# Designing a nanobody against a CopY family transcriptional regulator

The target is a CopY family transcriptional regulator from Pseudomonadota.

Target sequence: MDGLSRREREIINVLYRVGQATAAQVQEQLADPPSYTTVRTLLTILEGKGHVHHRVDGSRYVYEPAVAREHMGARAVETLLSTFYDNSVELMIAGMLDREEVPAEELDRLAEMIARARKDGR

Starting nanobody, numbered sequentially along the chain: QVQLVESGGGLVQAGDSLRLSCAASGLTFSLADMGWFRQAPGREREFVASINFAGIPVYGTDSVKGRFAISRDNAKNTMYLQMNSLKPEDTAVYYCAAMSLTNESGEFPYWGQGTQVTVSS

Modelled complex:
Amino acid sequence: MDGLSRREREIINVLYRVGQATAAQVQEQLADPPSYTTVRTLLTILEGKGHVHHRVDGSRYVYEPAVAREHMGARAVETLLSTFYDNSVELMIAGMLDREEVPAEELDRLAEMIARARKDGR
Amino acid sequence: QVQLVESGGGLVQAGDSLRLSCAASGLTFSLADMGWFRQAPGREREFVASINFAGIPVYGTDSVKGRFAISRDNAKNTMYLQMNSLKPEDTAVYYCAAMSLTNESGEFPYWGQGTQVTVSS
Repeated sequence: MDGLSRREREIINVLYRVGQATAAQVQEQLADPPSYTTVRTLLTILEGKGHVHHRVDGSRYVYEPAVAREHMGARAVETLLSTFYDNSVELMIAGMLDREEVPAEELDRLAEMIARARKDGR
Repeated sequence: QVQLVESGGGLVQAGDSLRLSCAASGLTFSLADMGWFRQAPGREREFVASINFAGIPVYGTDSVKGRFAISRDNAKNTMYLQMNSLKPEDTAVYYCAAMSLTNESGEFPYWGQGTQVTVSS
């Protein structure tokens, strides 16, 4: 999301939410939608910035995010860690546990996952 | 009115190269997306390549990718398709298509008459 205007972010978020869309479908999903020409131009700009791809289905353009949802999620986590937690997963987890009621069953599953990771040499 | 005129087709041998041209008029070419499609007898029309007004290309299949290169020259209102390492399965009528920035259907509405490419083995 870095280096994007507000409208560019809104368009990307639409594409992540719906998976793929035509420019008209993107326009329909925007609050206070700009003109079709503006949406087409913004999609083209986003494509040049590497955030969006298009394919041709029959003879119609269909747009989709260039980066898979899971990779974008991982990037967001990395940003949070670097910005607020000194790149420490421990500090982030501690902060979450300090603020939230985590069910005992979920804590047990997390402990088991950690134990398995240590056993495998991670 | 929009007119698209293809040229550069012909009969060639497998392994040869051809360059197709599409001359466009009746639209603002620098704000148009351009595309190449092809149709072999008895087959559905197939997307080959497109190039948007910012110069970003998209290719249809892996067999086309790496052998074909789409380009545009806005000063000449012309789009090109460089076809290298041609194979008999590339035999088709090749159509130029155009879509203006304002075309809300999101489909190419403008088409040329086509140019025949025949690749013999």

All structures and binding outcomes here are computed predictions, not laboratory measurements.

## 1. Position 52

In the binder's CDR2, N52 grazes target T44, E47 and Y61. Could N to S at position 52 cost the binder some grip?

Prediction: No, the grip stays about the same. Serine grazes only target T44, suggesting the other contacts add little. The starting design remains the current lead.

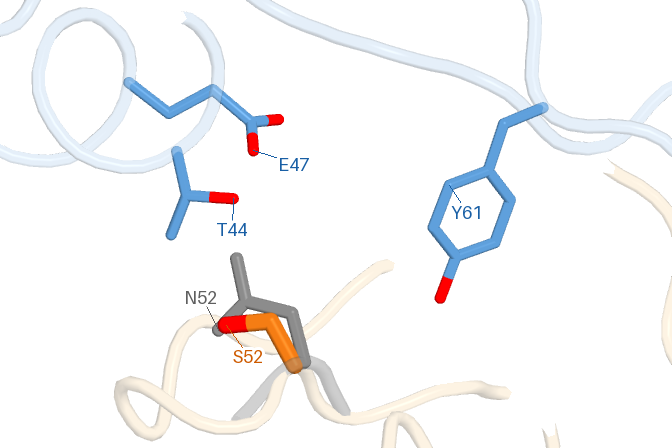
N to S at position 52 near target T44, E47 and Y61, with the old side chain gray, the new orange and target residues blue. In every panel, a dashed line is a polar contact in that particular model; a bond that most other predictions lack is treated as absent in the text.

## 2. Positions 53 and 103

Binder F53 (CDR2) rests against target T44, and the backbone of binder N103 (CDR3) hydrogen-bonds to target Y36. Does F to W at position 53, with N to S at position 103, compromise binding?

Prediction: Yes, it does. Tryptophan also reaches target T41 and serine keeps the backbone bond, while binder E107 loses its hydrogen bond to target S59. Neither substitution can be singled out, and neither is kept.

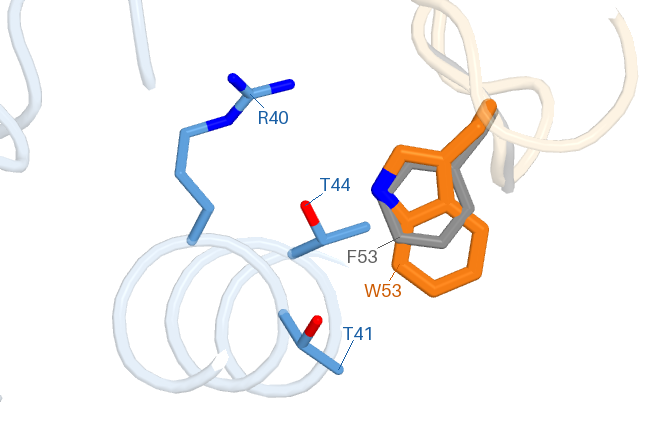
F to W at position 53, with target R40, T41 and T44.

## 3. Position 108

Binder F108 (CDR3) lies against target S59 and Y61, sharing a backbone hydrogen bond with S59. How does F to L at position 108 fare against the current lead?

Prediction: Far worse. No reliable binding arrangement emerges. Leucine is hydrophobic too, so the flat aromatic ring probably matters.

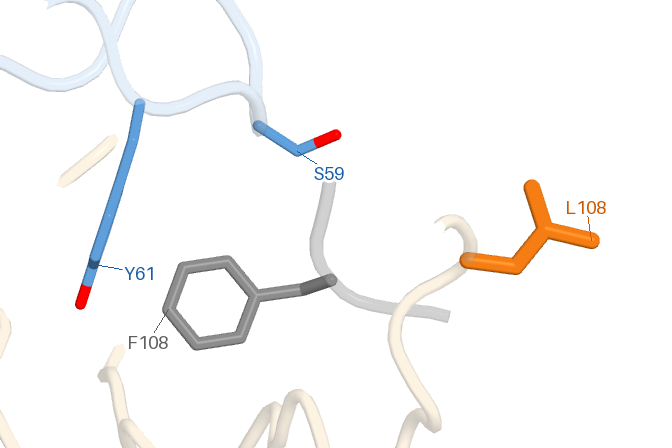
F to L at position 108, laid onto the earlier design's pose, with target S59 and Y61.

## 4. Positions 32 and 100

Binder A32 (CDR1) has no lasting target contact, and S100 (CDR3) only brushes target R40. Is binding increased, decreased or unchanged by A to S at position 32 with S to E at position 100?

Prediction: Increased. The contacts hardly change and do not explain the gain. Glutamate may complement the positive charge of target R40, but neither substitution is tested alone. Both enter the current lead.

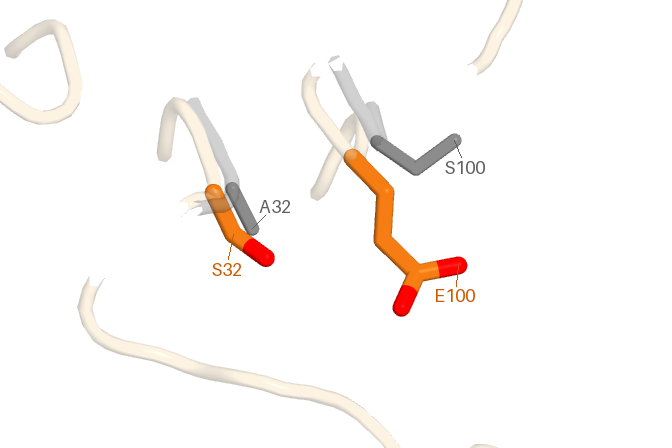
A to S at position 32 and S to E at position 100, with no target residue close enough to draw.

## 5. Position 33

Binder D33 (CDR1) forms a salt bridge with target R40, and both touches and hydrogen-bonds to target Y61. Could D to I at position 33 loosen the grip?

Prediction: Yes, sharply. The binder finds no dependable placement, probably because isoleucine can supply neither polar interaction.

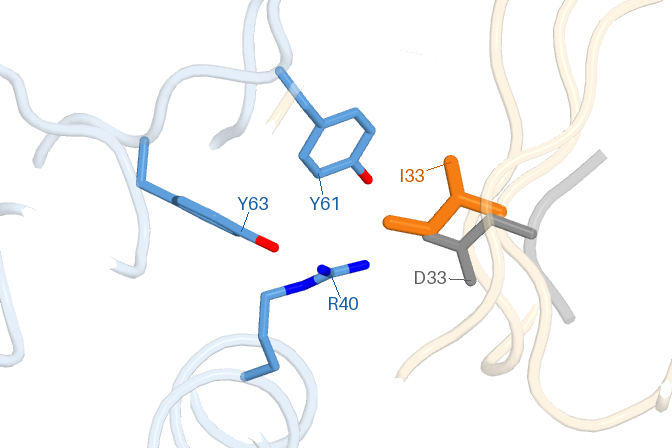
D to I at position 33, with target R40, Y61 and Y63.

## 6. Position 33

The current lead retains D33, bonded to target R40 and Y61. Does D to Q at position 33 compromise binding?

Prediction: Yes, severely. The placement is again uncertain. Glutamine can hydrogen-bond but is longer and neutral, suggesting that this site needs aspartate's charge, its short reach, or both.

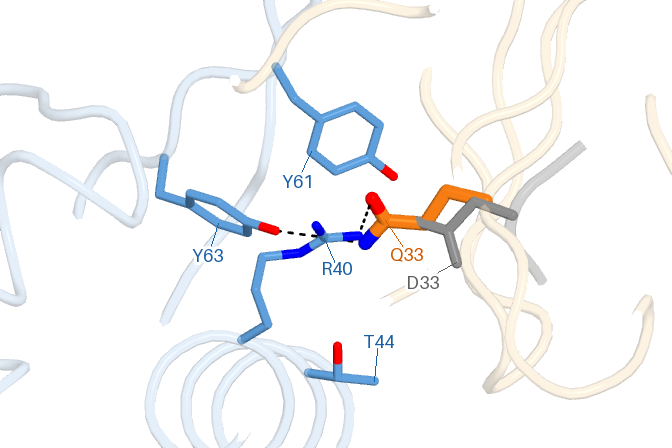
D to Q at position 33, with target R40, T44, Y61 and Y63.

## 7. Position 108

The ring of binder F108 sits against target S59 and Y61. How does F to D at position 108 fare?

Prediction: Far worse. No trustworthy complex appears. Like leucine, aspartate lacks the ring, and it may also be costly to bury.

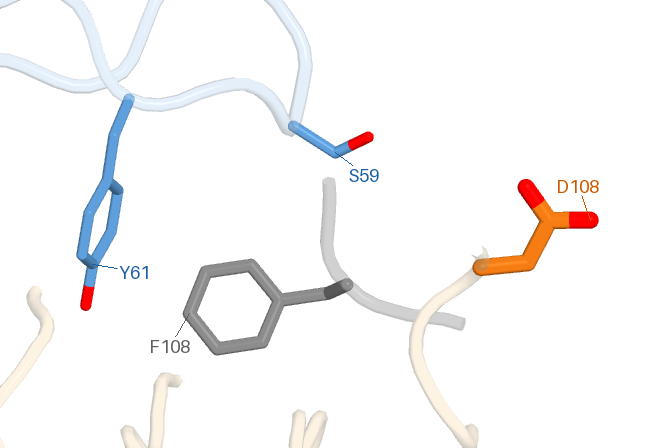
F to D at position 108, laid onto the earlier design's pose, with target S59 and Y61.

## 8. Position 101

Binder L101 (CDR3) nestles against T37 and R40 on a target helix. Does L to H at position 101 increase binding, decrease it or leave it unchanged?

Prediction: Greatly decreased. Histidine keeps target R40 and trades T37 for T41, to which it hydrogen-bonds. Binder E107 loses its bond to target S59. Leucine's nonpolar shape seems to suit this surface better than a polar ring.

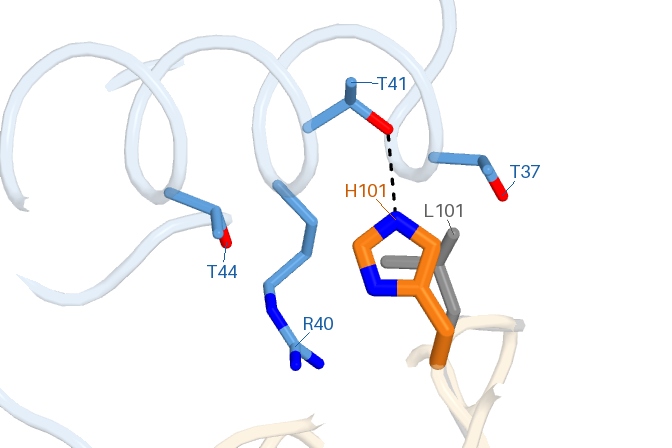
L to H at position 101, with target T37, R40, T41 and T44.

## 9. Positions 58 and 99

Binder V58 (CDR2) touches target H54, and M99 (CDR3) touches target Y61. Could V to T at position 58, with M to I at position 99, cost some grip?

Prediction: Yes, a great deal. Threonine and binder S50 gain hydrogen bonds to target H54, but isoleucine loses Y61, and binder F37 leaves target S59. Methionine's reach may be missed, though either substitution could be responsible.

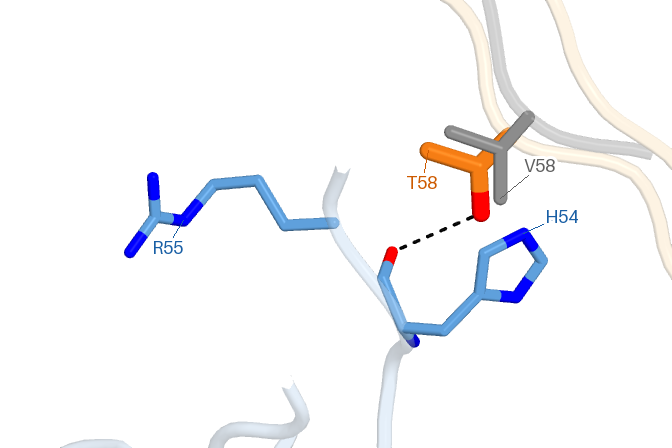
V to T at position 58, with target H54 and R55.

## 10. Positions 53 and 106

Binder F53 meets target T44, while G106 (CDR3) shares a backbone hydrogen bond with target Y61. Does F to W at position 53, with G to D at position 106, compromise binding?

Prediction: Yes. Tryptophan keeps its contact, and aspartate keeps the backbone bond while adding hydrogen bonds to target T22, A23, A24 and Y36. However, binder N103 loses its bond to target Y36, and binder F108 slips off target S59. A side chain at 106 may displace the loop, although it is not tested alone.

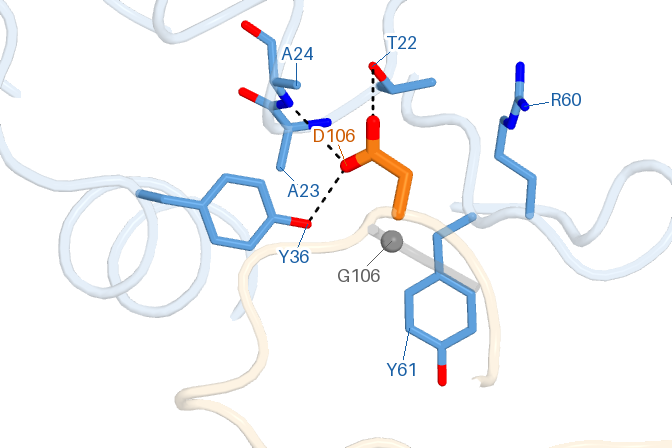
G to D at position 106, with target T22, A23, A24, Y36, R60 and Y61.

## 11. Positions 53 and 107

Binder F53 contacts target T44. Binder E107 (CDR3) leans on target S59 and R60, hydrogen-bonding to S59. How does F to W at position 53, with E to A at position 107, fare?

Prediction: About equally, so the current lead stands. Tryptophan touches target T41 and hydrogen-bonds to T44, while alanine retains only R60. The bond to S59 may be dispensable, or tryptophan may offset its loss.

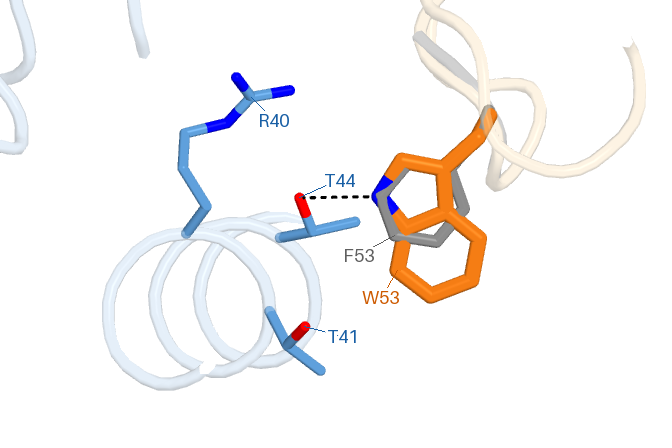
F to W at position 53, with target R40, T41 and T44.

## 12. Positions 52 and 53

In the current lead, binder N52 hydrogen-bonds to target E47, and F53 rests on target T44. Is binding increased, decreased or unchanged by N to E at position 52 with F to S at position 53?

Prediction: Greatly decreased. Glutamate hydrogen-bonds to target H54 but sits near the like-charged E47, and serine makes no steady contact. Repulsion and lost packing could both contribute.

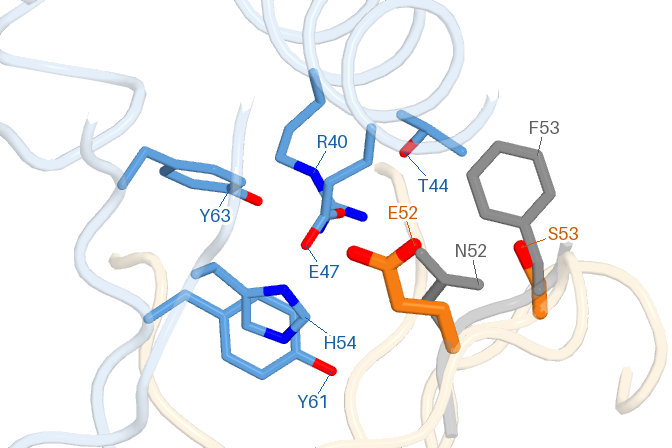
N to E at position 52 and F to S at position 53, with target residues including T44, E47 and H54.

## 13. Positions 56 and 103

Binder I56 (CDR2) lies against target E47, and the backbone of N103 bonds to target Y36. Could I to L at position 56, with N to Y at position 103, weaken the grip?

Prediction: Yes, the grip loosens. Both interactions survive, so the contacts leave this decline unexplained.

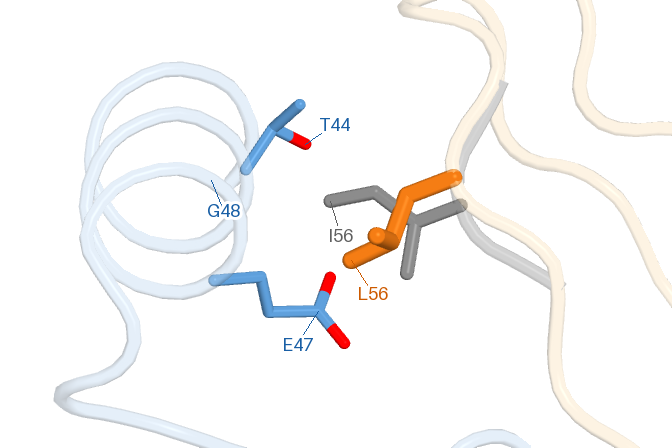
I to L at position 56, with target T44, E47 and G48.

## 14. Positions 50 and 99

Binder S50 (CDR2) skims target H54, V56 and Y61, and binder M99 presses on that same tyrosine. Does S to Y at position 50, with M to L at position 99, compromise binding?

Prediction: Yes, severely. No convincing pose emerges. The new tyrosine may crowd the target's strands, or leucine may fit less well than methionine.

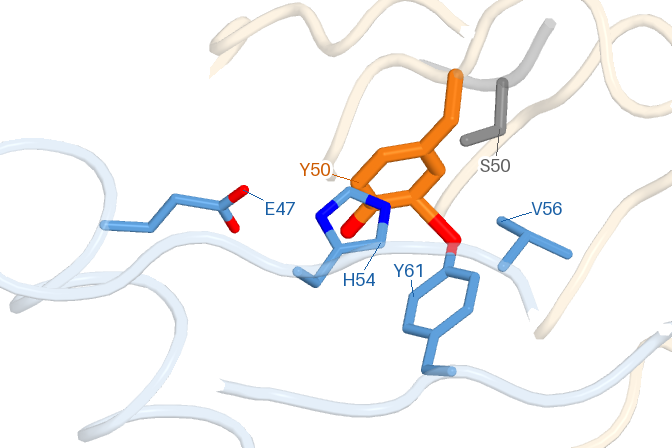
S to Y at position 50, with target E47, H54, V56 and Y61.

## 15. Position 102

Binder T102 (CDR3) makes only glancing contact with target T37. How does T to L at position 102 fare?

Prediction: Far worse. The binder has no reliable placement. So light a contact hardly explains this; threonine may help shape the loop.

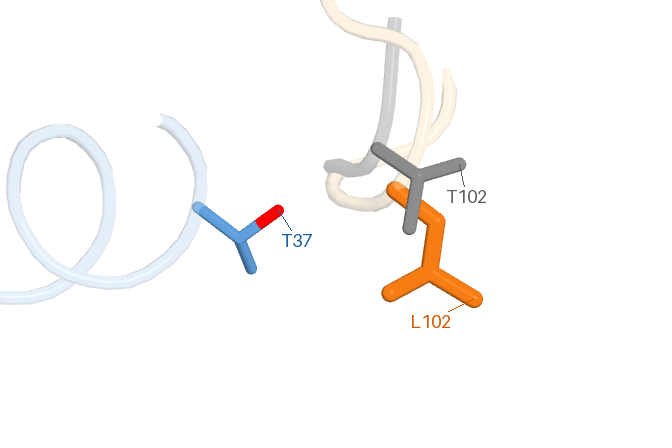
T to L at position 102, with target T37.

## 16. Positions 56 and 106

Binder I56 touches target E47, and G106 pairs its backbone with target Y61. Does I to L at position 56, with G to P at position 106, increase binding, decrease it or leave it unchanged?

Prediction: Greatly decreased. Both interactions persist, and proline adds contact with target T22 and R60. Yet binder E107 loses its hydrogen bond to target S59, and binder F108 no longer rests there. Replacing glycine may again shift the loop, though leucine could share the blame.

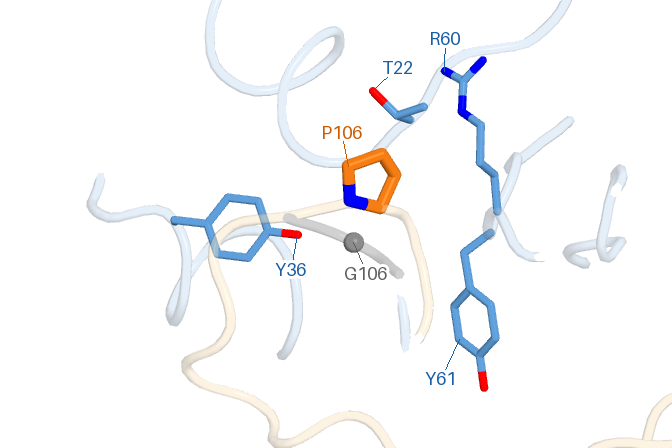
G to P at position 106, with target T22, Y36, R60 and Y61.

## 17. Positions 33 and 53

Binder D33 bonds to target R40 and Y61, while F53 lies on target T44. Could D to I at position 33, with F to R at position 53, cost some grip?

Prediction: Yes, much of it. Isoleucine touches target Y61 but forms neither bond, and arginine hydrogen-bonds to target T41 instead of resting on T44. Losing aspartate may suffice, given variant 5.

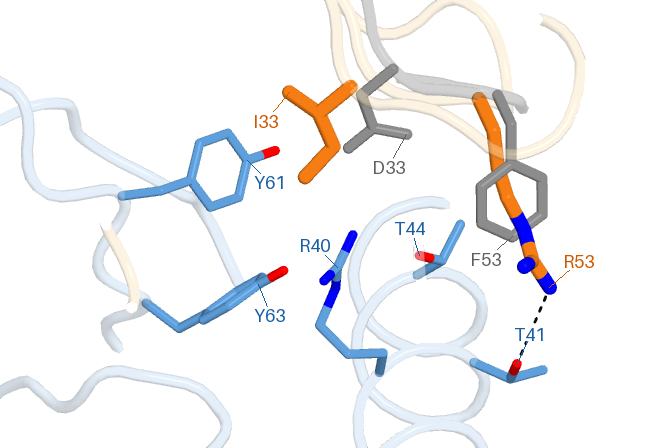
D to I at position 33 and F to R at position 53, with target R40, T41, T44, Y61 and Y63.

## 18. Position 57

Binder P57 (CDR2) has no persistent target contact. Does P to K at position 57 compromise binding?

Prediction: No, it is an improvement, and joins the current lead. Lysine makes no steady contact either, so the effect may be indirect, perhaps through a less constrained backbone.

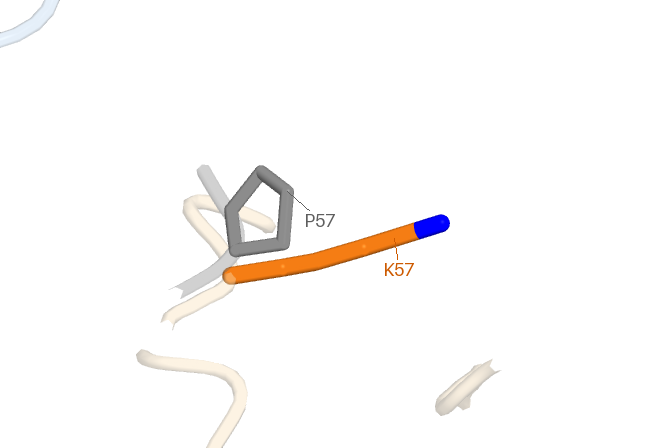
P to K at position 57, with no target residue close enough to draw.

## What this target wants

The best design carries A to S at position 32, P to K at position 57 and S to E at position 100. Its interface is modelled with confidence, and its predicted binding is far better than the starting design's.

Final sequence: QVQLVESGGGLVQAGDSLRLSCAASGLTFSLSDMGWFRQAPGREREFVASINFAGIKVYGTDSVKGRFAISRDNAKNTMYLQMNSLKPEDTAVYYCAAMELTNESGEFPYWGQGTQVTVSS

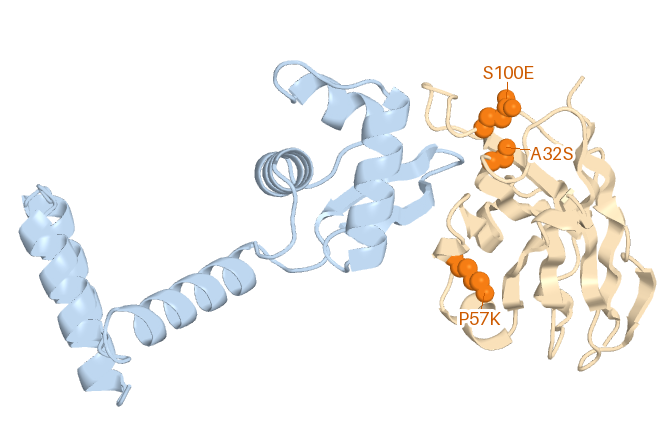
The final complex, target pale blue and binder pale orange, with side chains that differ from the start as orange spheres.

The predictions favor a binder with a short acidic side chain at 33 for target R40 and Y61, an aromatic ring at 108 against target S59 and Y61, and nonpolar leucine at 101 against target T37 and R40. Threonine at 102 also appears important, despite its slight contact.

Less firmly, since the evidence comes from paired substitutions, they favor an aromatic residue at 53 over target T44, methionine at 99 reaching target Y61, and glycine at 106. Binder I56 and V58 cover target E47 and H54, while framework F37, F47 and W111 meet target V56 and S59.

The same paired evidence cautions against bulk at binder position 50 and negative charge near target E47. Extra hydrogen bonds are a poor guide when existing packing is lost: the predicted gains here come from positions with little direct contact, leaving the main interactions intact.